Edits to a minibinder against a Sordariales DUF1993 protein

The binder covered a patch of a DUF1993 domain-containing protein from Sordariales, made up of one face of a helix and the long, polar loop preceding it. All structures and binding effects described here were predictions from modelled interfaces, and none was measured.

Target sequence: MPSPSSGPLPLSLCDFALPIFCNGLGSLLHILEEARKFAQKQGLNADDVYAQARLIEDQLPLGFQVQNAVQTVMINLGRMKGRQRNIDNPFDKFDKTFEEMEMRVSMAQVEVRKVMEEHTDTRDEELIDIRAGGRPLKVTVREAVQLHGIPNFLFHITTAYSILRAKGVPLGKADFILGFVGLAM

Starting binder, 71 residues: MSEEVKRKLEQALEKAEEMSEALDKAEEEVFEESEDGDDEEADEILKALSKLKFAAFMIMMRAKRILERLE

Here is the predicted structure of the unmutated complex.
Amino acid sequence: MPSPSSGPLPLSLCDFALPIFCNGLGSLLHILEEARKFAQKQGLNADDVYAQARLIEDQLPLGFQVQNAVQTVMINLGRMKGRQRNIDNPFDKFDKTFEEMEMRVSMAQVEVRKVMEEHTDTRDEELIDIRAGGRPLKVTVREAVQLHGIPNFLFHITTAYSILRAKGVPLGKADFILGFVGLAM
Amino acid sequence: MSEEVKRKLEQALEKAEEMSEALDKAEEEVFEESEDGDDEEADEILKALSKLKFAAFMIMMRAKRILERLE
Repeated sequence: MPSPSSGPLPLSLCDFALPIFCNGLGSLLHILEEARKFAQKQGLNADDVYAQARLIEDQLPLGFQVQNAVQTVMINLGRMKGRQRNIDNPFDKFDKTFEEMEMRVSMAQVEVRKVMEEHTDTRDEELIDIRAGGRPLKVTVREAVQLHGIPNFLFHITTAYSILRAKGVPLGKADFILGFVGLAM
Repeated sequence: MSEEVKRKLEQALEKAEEMSEALDKAEEEVFEESEDGDDEEADEILKALSKLKFAAFMIMMRAKRILERLE
């Protein structure tokens, strides 16, 4: 917005985006836990049957989807804190076990909660450089989070859900949604 | 006996939490000392710190899991 006096103030990223990340990570953790329990009931090792699973040959497997979801959250937390360096590389090595995946999701959730509890200034209108189509763009932190961070996060957690559902894990819509709404169904 | 093992594991958990806090502080210092965008040394250190923070988190969670089984 070119002028604050021309309309209502937007919600802060602390109020808008951080709950989406925190609750979405909770949904992802639940989804992973359900898959692990389902494999266990069948006498199977979830790491063997699910960690490398993918929807189709040219898509990345479950471990990469989880890692990319977490990285999306962590990069955007960095943007909100003025720490715009790329300190995580999801392609060095991805998690091969459900323990590692679940712990990485849990750790990210803790980091989101820290920002929610301690930060009141998420730098929403600060200009930063991002890459789009291989070219640098200058956008606000709000734009980066709202227009790419949240969609990218949702894409990866939805893909993780879909991989596991396609492998037969008895996931329903509620398993995905309840983490976001915090309401009894 | 179980109580003494539990006490030692609680001590180990506390130290892992202290290590995690120290790693967070080291990370903050790297950001304060580094230049935006073109500091490869800072990038490598931050990458290493991220891996160490994850390792500390895994220690904490594994210790908590053992403590739960001792209940």

The target helix presented M103 and M107, flanked by the charges of E99, E100, R104 and K114, while the loop ran from R83 through R85 to D92. The binder's second helix laid F54, F57, M58 and M61 across the methionines and paired basic residues with target D92 and E99. Its first helix reached target R83 and K114, and the turn between its helices sat beside target R85. Each variant was built on the best design so far and compared with it.

1. With E29->Q + G37->P, predicted affinity increased, and both edits were carried forward. Binder position 29 had no lasting contact as either residue. In the turn, G37 had only grazed target R85, whereas P37 made a backbone-to-backbone hydrogen bond with target N86. Its neighbors D36 and D38 also gained hydrogen bonds, to target R85 and N86 respectively. Proline restricts the backbone and may have set the turn in a suitable shape, although it was not tested alone.

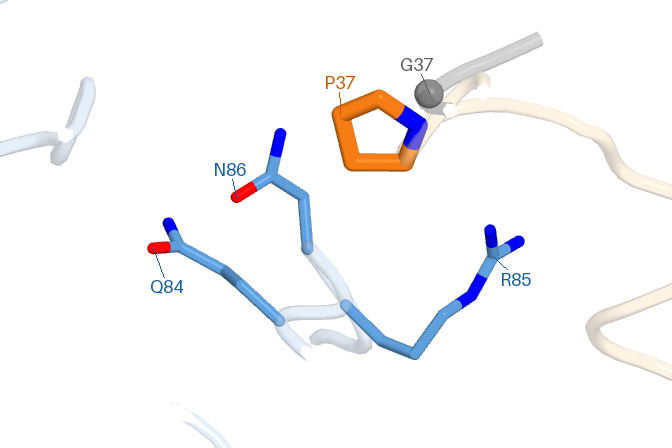
G37->P beside target Q84, R85 and N86, with the old side chain in gray, the new one in orange and target residues in blue. These views use one predicted model apiece and draw its polar contacts as dashes; the discussion ignores those that don't recur across predictions.

2. D43->N was predicted to boost binding and was kept. By this stage D43, early in the second helix, merely rested against target I87. Asparagine retained that contact and added hydrogen bonds to target R85 and the N86 backbone, while binder S34 also bonded to R85 and binder D39 let go of it. An amide can donate hydrogen bonds as well as accept them, which probably suited this exposed backbone better than a carboxylate.

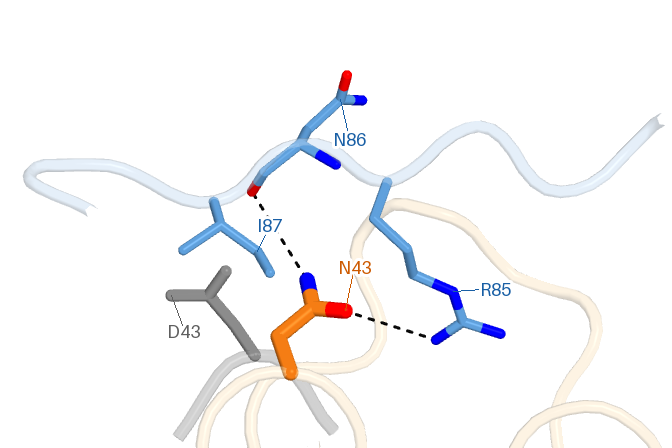
D43->N with target R85, N86 and I87.

3. Predicted affinity decreased with D24->E + D38->I + F54->A. Binder F54 had spanned target E100, M103, R104 and M107, but alanine reached only M103. I38 could not hydrogen-bond to target N86, and E24 kept the salt bridge to target K114 while approaching the like charge of target E111. Losing the ring was an obvious suspect, but any of these edits could have contributed.

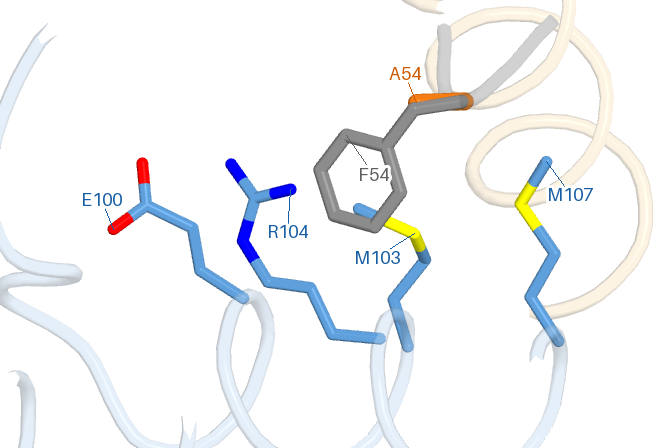
F54->A with target E100, M103, R104 and M107.

4. On its own, D38->F was predicted to diminish binding. The ring lay against target N86, D129 and R131, but the hydrogen bond to N86 disappeared, as did the side-chain bond from binder S34 to target R85. Broader contact apparently could not replace an acidic group in such polar surroundings.

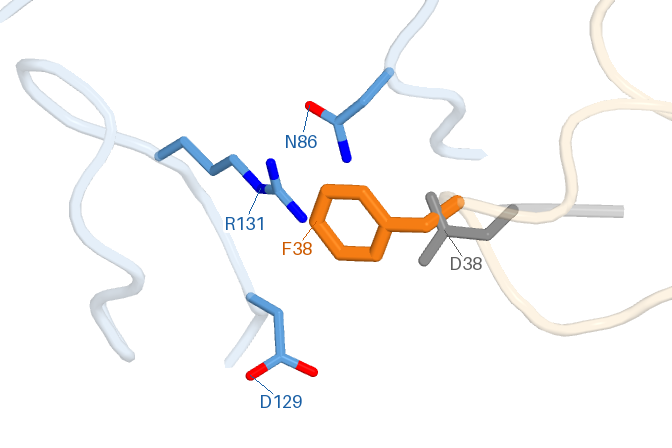
D38->F with target N86, D129 and R131.

5. K47->F + K53->M was predicted to be damaging. From the second helix, K47 had run along target P90, bonded to the N89 backbone and formed a salt bridge with D92. Phenylalanine only skimmed that loop, and M53 kept little of the contact K53 had made with target M107. Lysine offers both a nonpolar stem and a charged tip, and position 47 seemed to use both.

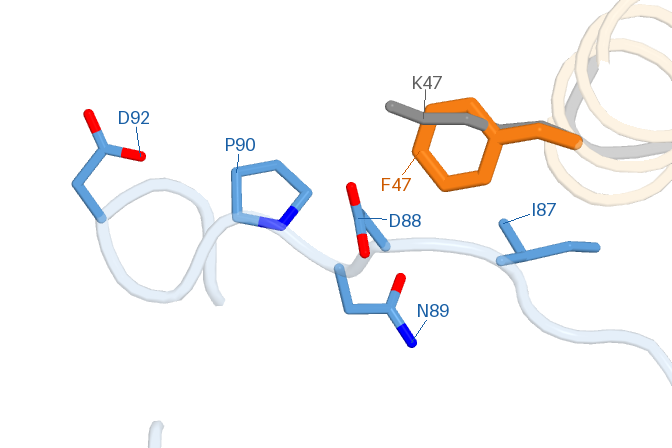
K47->F with target I87, D88, N89, P90 and D92.

6. For F31->M + P37->V + L46->K, predicted affinity fell sharply. These binder positions all bordered target R85. M31 touched only target R83, V37 lacked proline's backbone bond to target N86, and K46 left R85, perhaps repelled by its charge. Binder S34 lost its bonds to R85, and binder E28 lost its salt bridge to R83. The hold on the loop loosened broadly, with no single edit identifiable as the cause.

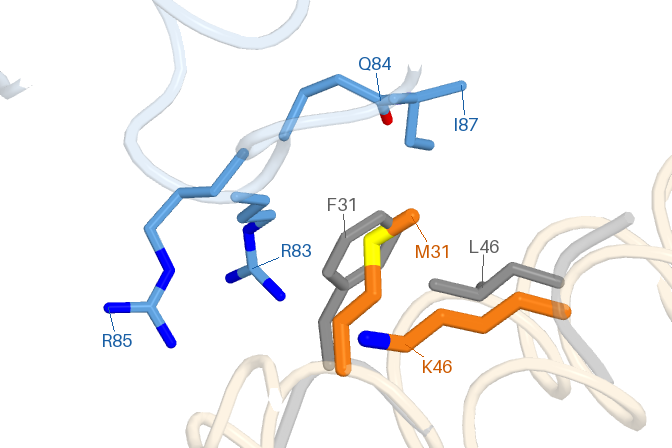
F31->M and L46->K with target R83, Q84, R85 and I87.

7. The pair D24->Q + K53->V was predicted to diminish binding. Neutral Q24, in the first helix, gave up the salt bridge to target K114, and the short valine hardly reached target M107. Either loss could explain the result, since one removed charge pairing and the other nonpolar contact.

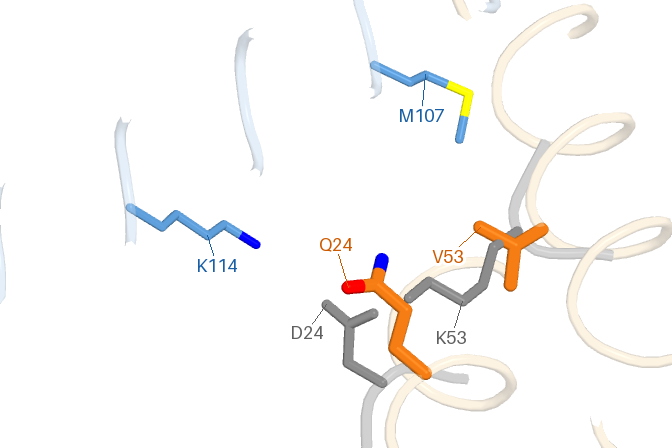
D24->Q and K53->V with target M107 and K114.

8. E28->D + D38->E was predicted to be tolerated, and the best design so far stood. The shorter D28 still paired with target R83. The longer E38 kept the hydrogen bond to target N86 and added a salt bridge to target R131, without a net gain. Retaining the acids seemed to matter more than their exact length.

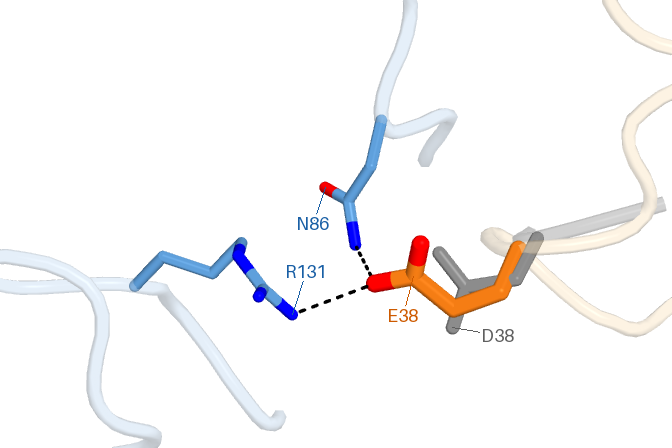
D38->E with target N86 and R131.

9. Predicted affinity decreased with F31->I + D38->H. Isoleucine touched target R83 but lost phenylalanine's contact with R85, while histidine preserved the hydrogen bond to target N86. The cost may have come from losing the flat ring between the arginines, or from removing a negative charge near target R131.

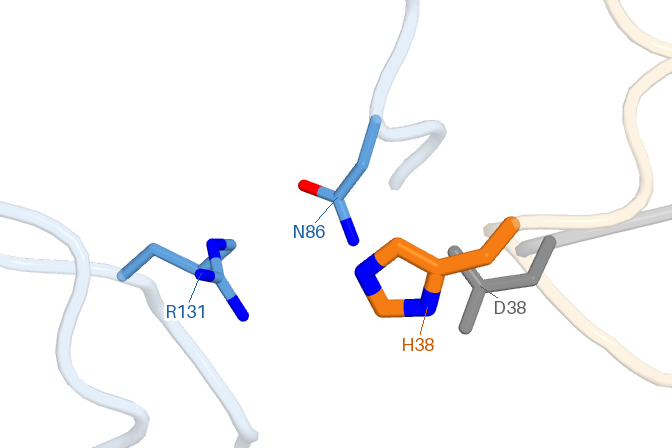
D38->H with target N86 and R131.

10. K47->S + K53->F + M61->V was predicted to be severely damaging. Serine was too short to keep any of lysine's interactions with target N89, P90 and D92. F53 still met target M107 and V61 still met M103, though binder F54 slipped off target E100. The vacancy at position 47 was the clearest change, but the other edits may have shared the blame.

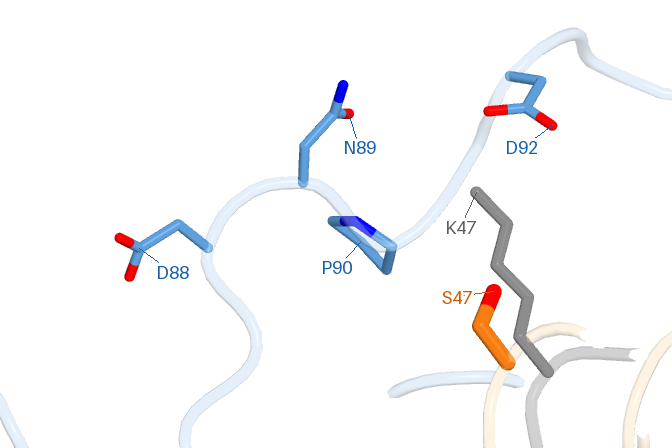
K47->S with target D88, N89, P90 and D92.

11. R65->S left predicted affinity essentially unchanged and was not adopted. Serine abandoned the salt bridge to target E99 from the far end of the second helix. That peripheral pair was apparently dispensable, perhaps because binder R62 also engaged E99.

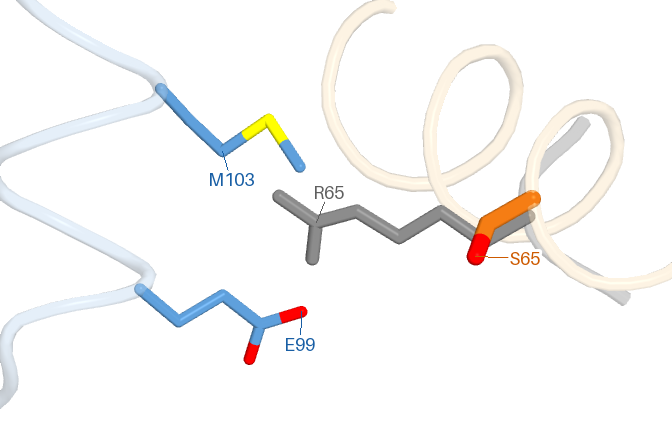
R65->S with target E99 and M103.

12. L46->E was predicted to be tolerated, without displacing the best design so far. Leucine had leaned on target R85, whereas glutamate lay against I87 and formed no salt bridge. Binder S34 also lost its side-chain bond to R85, so neither that bond nor the leucine appeared essential here.

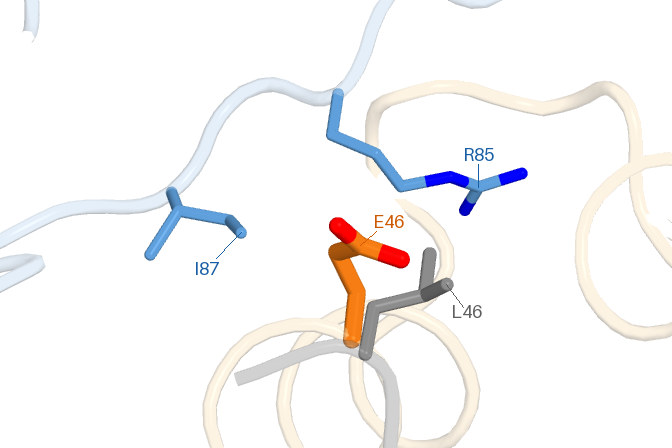
L46->E with target R85 and I87.

13. E28->D + M58->K + E71->S was predicted to be advantageous, and this variant became the best design so far. M58 had contacted target E99 and M103. Lysine stayed against M103 and added a salt bridge to target E100, a good match for the border between nonpolar and acidic surface. D28 kept its pairing with target R83, and terminal position 71 had no stable contact before or after. K58 was therefore the likeliest contributor, though it was never isolated.

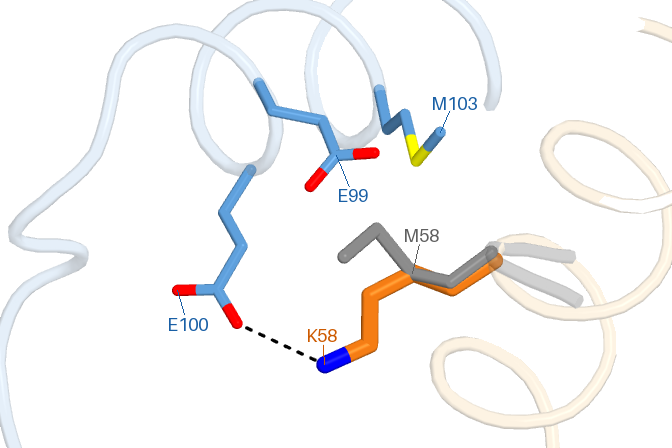
M58->K with target E99, E100 and M103.

14. With F31->K + S34->A, predicted affinity decreased. K31 still lay along target R83 and R85 but placed a positive charge between them. A34 kept the backbone bond to R85 and lacked the hydroxyl for the side-chain bond. Because that bond had also vanished in variant 12 at no evident cost, the lysine was the more plausible liability.

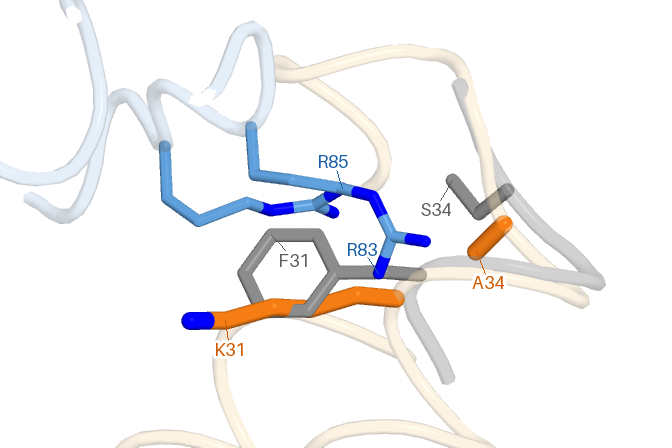
F31->K and S34->A with target R83 and R85.

15. D39->F + N43->D + F57->V was predicted to diminish binding greatly. Binder F57 had covered target M103, S106 and M107, while valine reached only M107. Restoring D43 reversed a favorable edit and removed its hydrogen bonds to target R85 and N86, and F39 found no partner. Both the helix and loop contacts suffered, which probably explained the size of the drop.

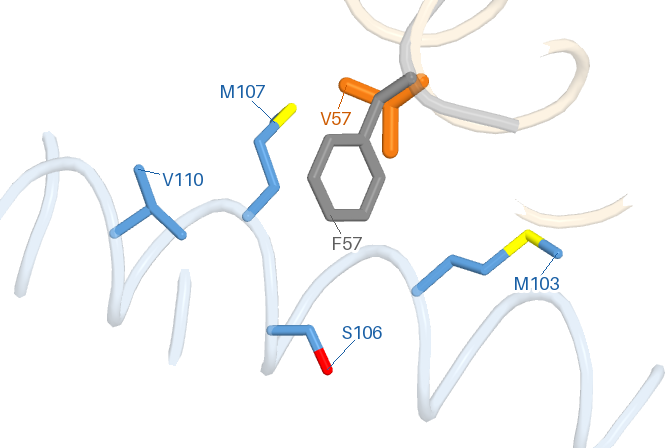
F57->V with target M103, S106, M107 and V110.

16. Predicted affinity dropped steeply with F54->I + R62->L. Of the target residues under the F54 ring, isoleucine retained only M107, and L62 lost the salt bridge to target E99. The bridges from binder K47 to target D92 and from binder K58 to target E100 also broke. Hydrophobicity alone seemed insufficient at position 54, although the loss of R62 confounded that reading.

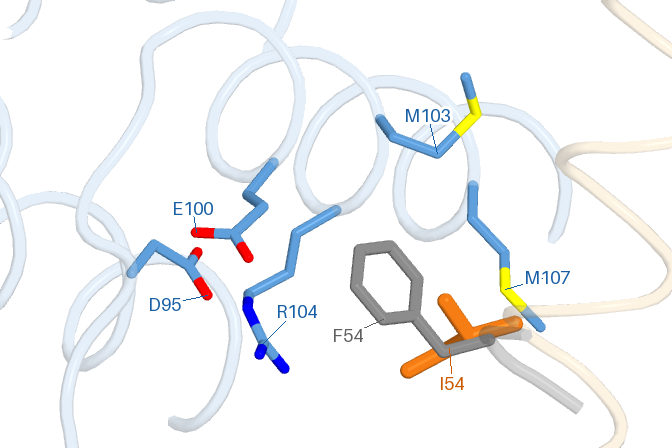
F54->I with target D95, E100, M103, R104 and M107.

17. F31->M + F57->I was predicted to be strongly damaging. This time M31 touched both target R83 and R85, and I57 kept target M103 and M107, losing only S106. Such a modest change in contacts did not account for the large effect. Possibly the aromatic rings had fitted these surfaces more closely than aliphatic chains could.

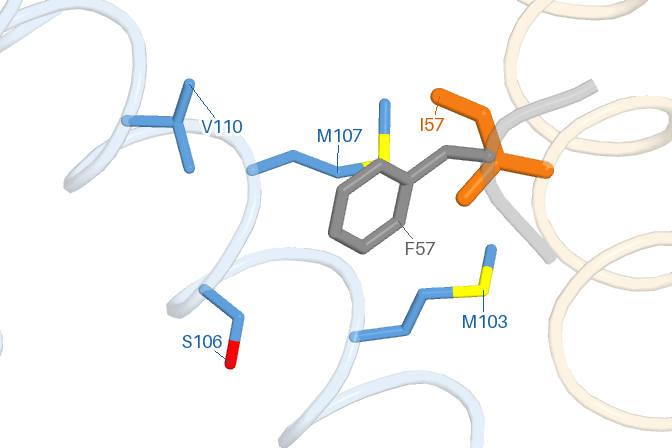
F57->I with target M103, S106, M107 and V110.

18. K47->Q + F57->L brought a large decrease in predicted affinity. Glutamine kept the contact with target P90 and the bond to the N89 backbone, but could not form the salt bridge to D92. Leucine, like isoleucine, missed target S106, and binder F54 came away from M107. The result suggested a need for the charge at 47, the ring at 57, or both.

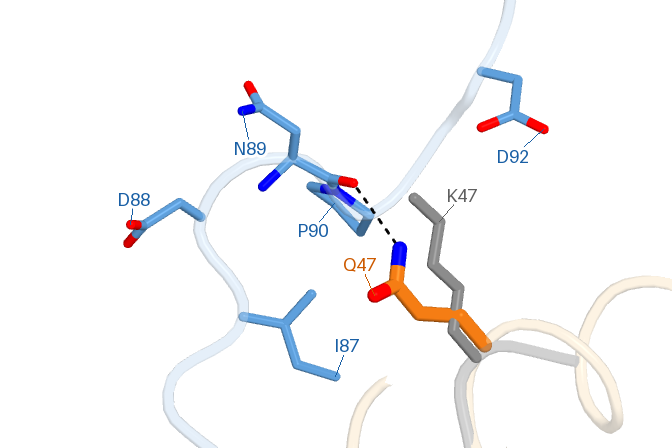
K47->Q with target I87, D88, N89, P90 and D92.

The best design overall was variant 13, carrying E28->D + E29->Q + G37->P + D43->N + M58->K + E71->S. It was predicted to bind much better than the starting design, and its modelled interface was a confident one.

Final binder: MSEEVKRKLEQALEKAEEMSEALDKAEDQVFEESEDPDDEEANEILKALSKLKFAAFKIMMRAKRILERLS

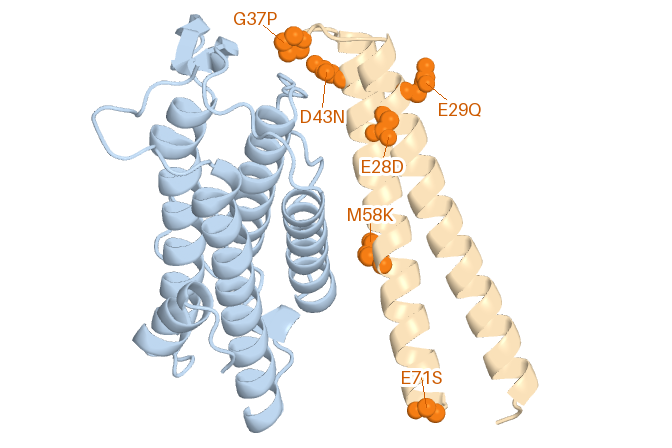
The final complex, with the target in pale blue, the binder in pale orange and side chains that differ from the start as orange spheres.

Against the target helix, the predictions favored aromatic rings at binder positions 54 and 57, covering target M103 and M107. Around them they favored long basic side chains: binder K53 along target M107, K58 beside E100 and R62 beside E99. Against the target loop, they favored binder F31 between the arginines, P37 in the turn, an amide at 43 for the exposed backbone, and K47 reaching across to target D92. Acids suited binder positions 24, 28 and 38, facing target K114, R83 and R131 respectively, while positions 46 and 65 allowed some latitude.

The predictions disfavored replacing the interface phenylalanines with aliphatic residues, removing the charge at binder position 47, putting a hydrophobic residue at 38, and placing lysine next to target R85. Most of these preferences came from combined edits, so the evidence for individual positions was firmest for asparagine over aspartate at 43 and aspartate over phenylalanine at 38.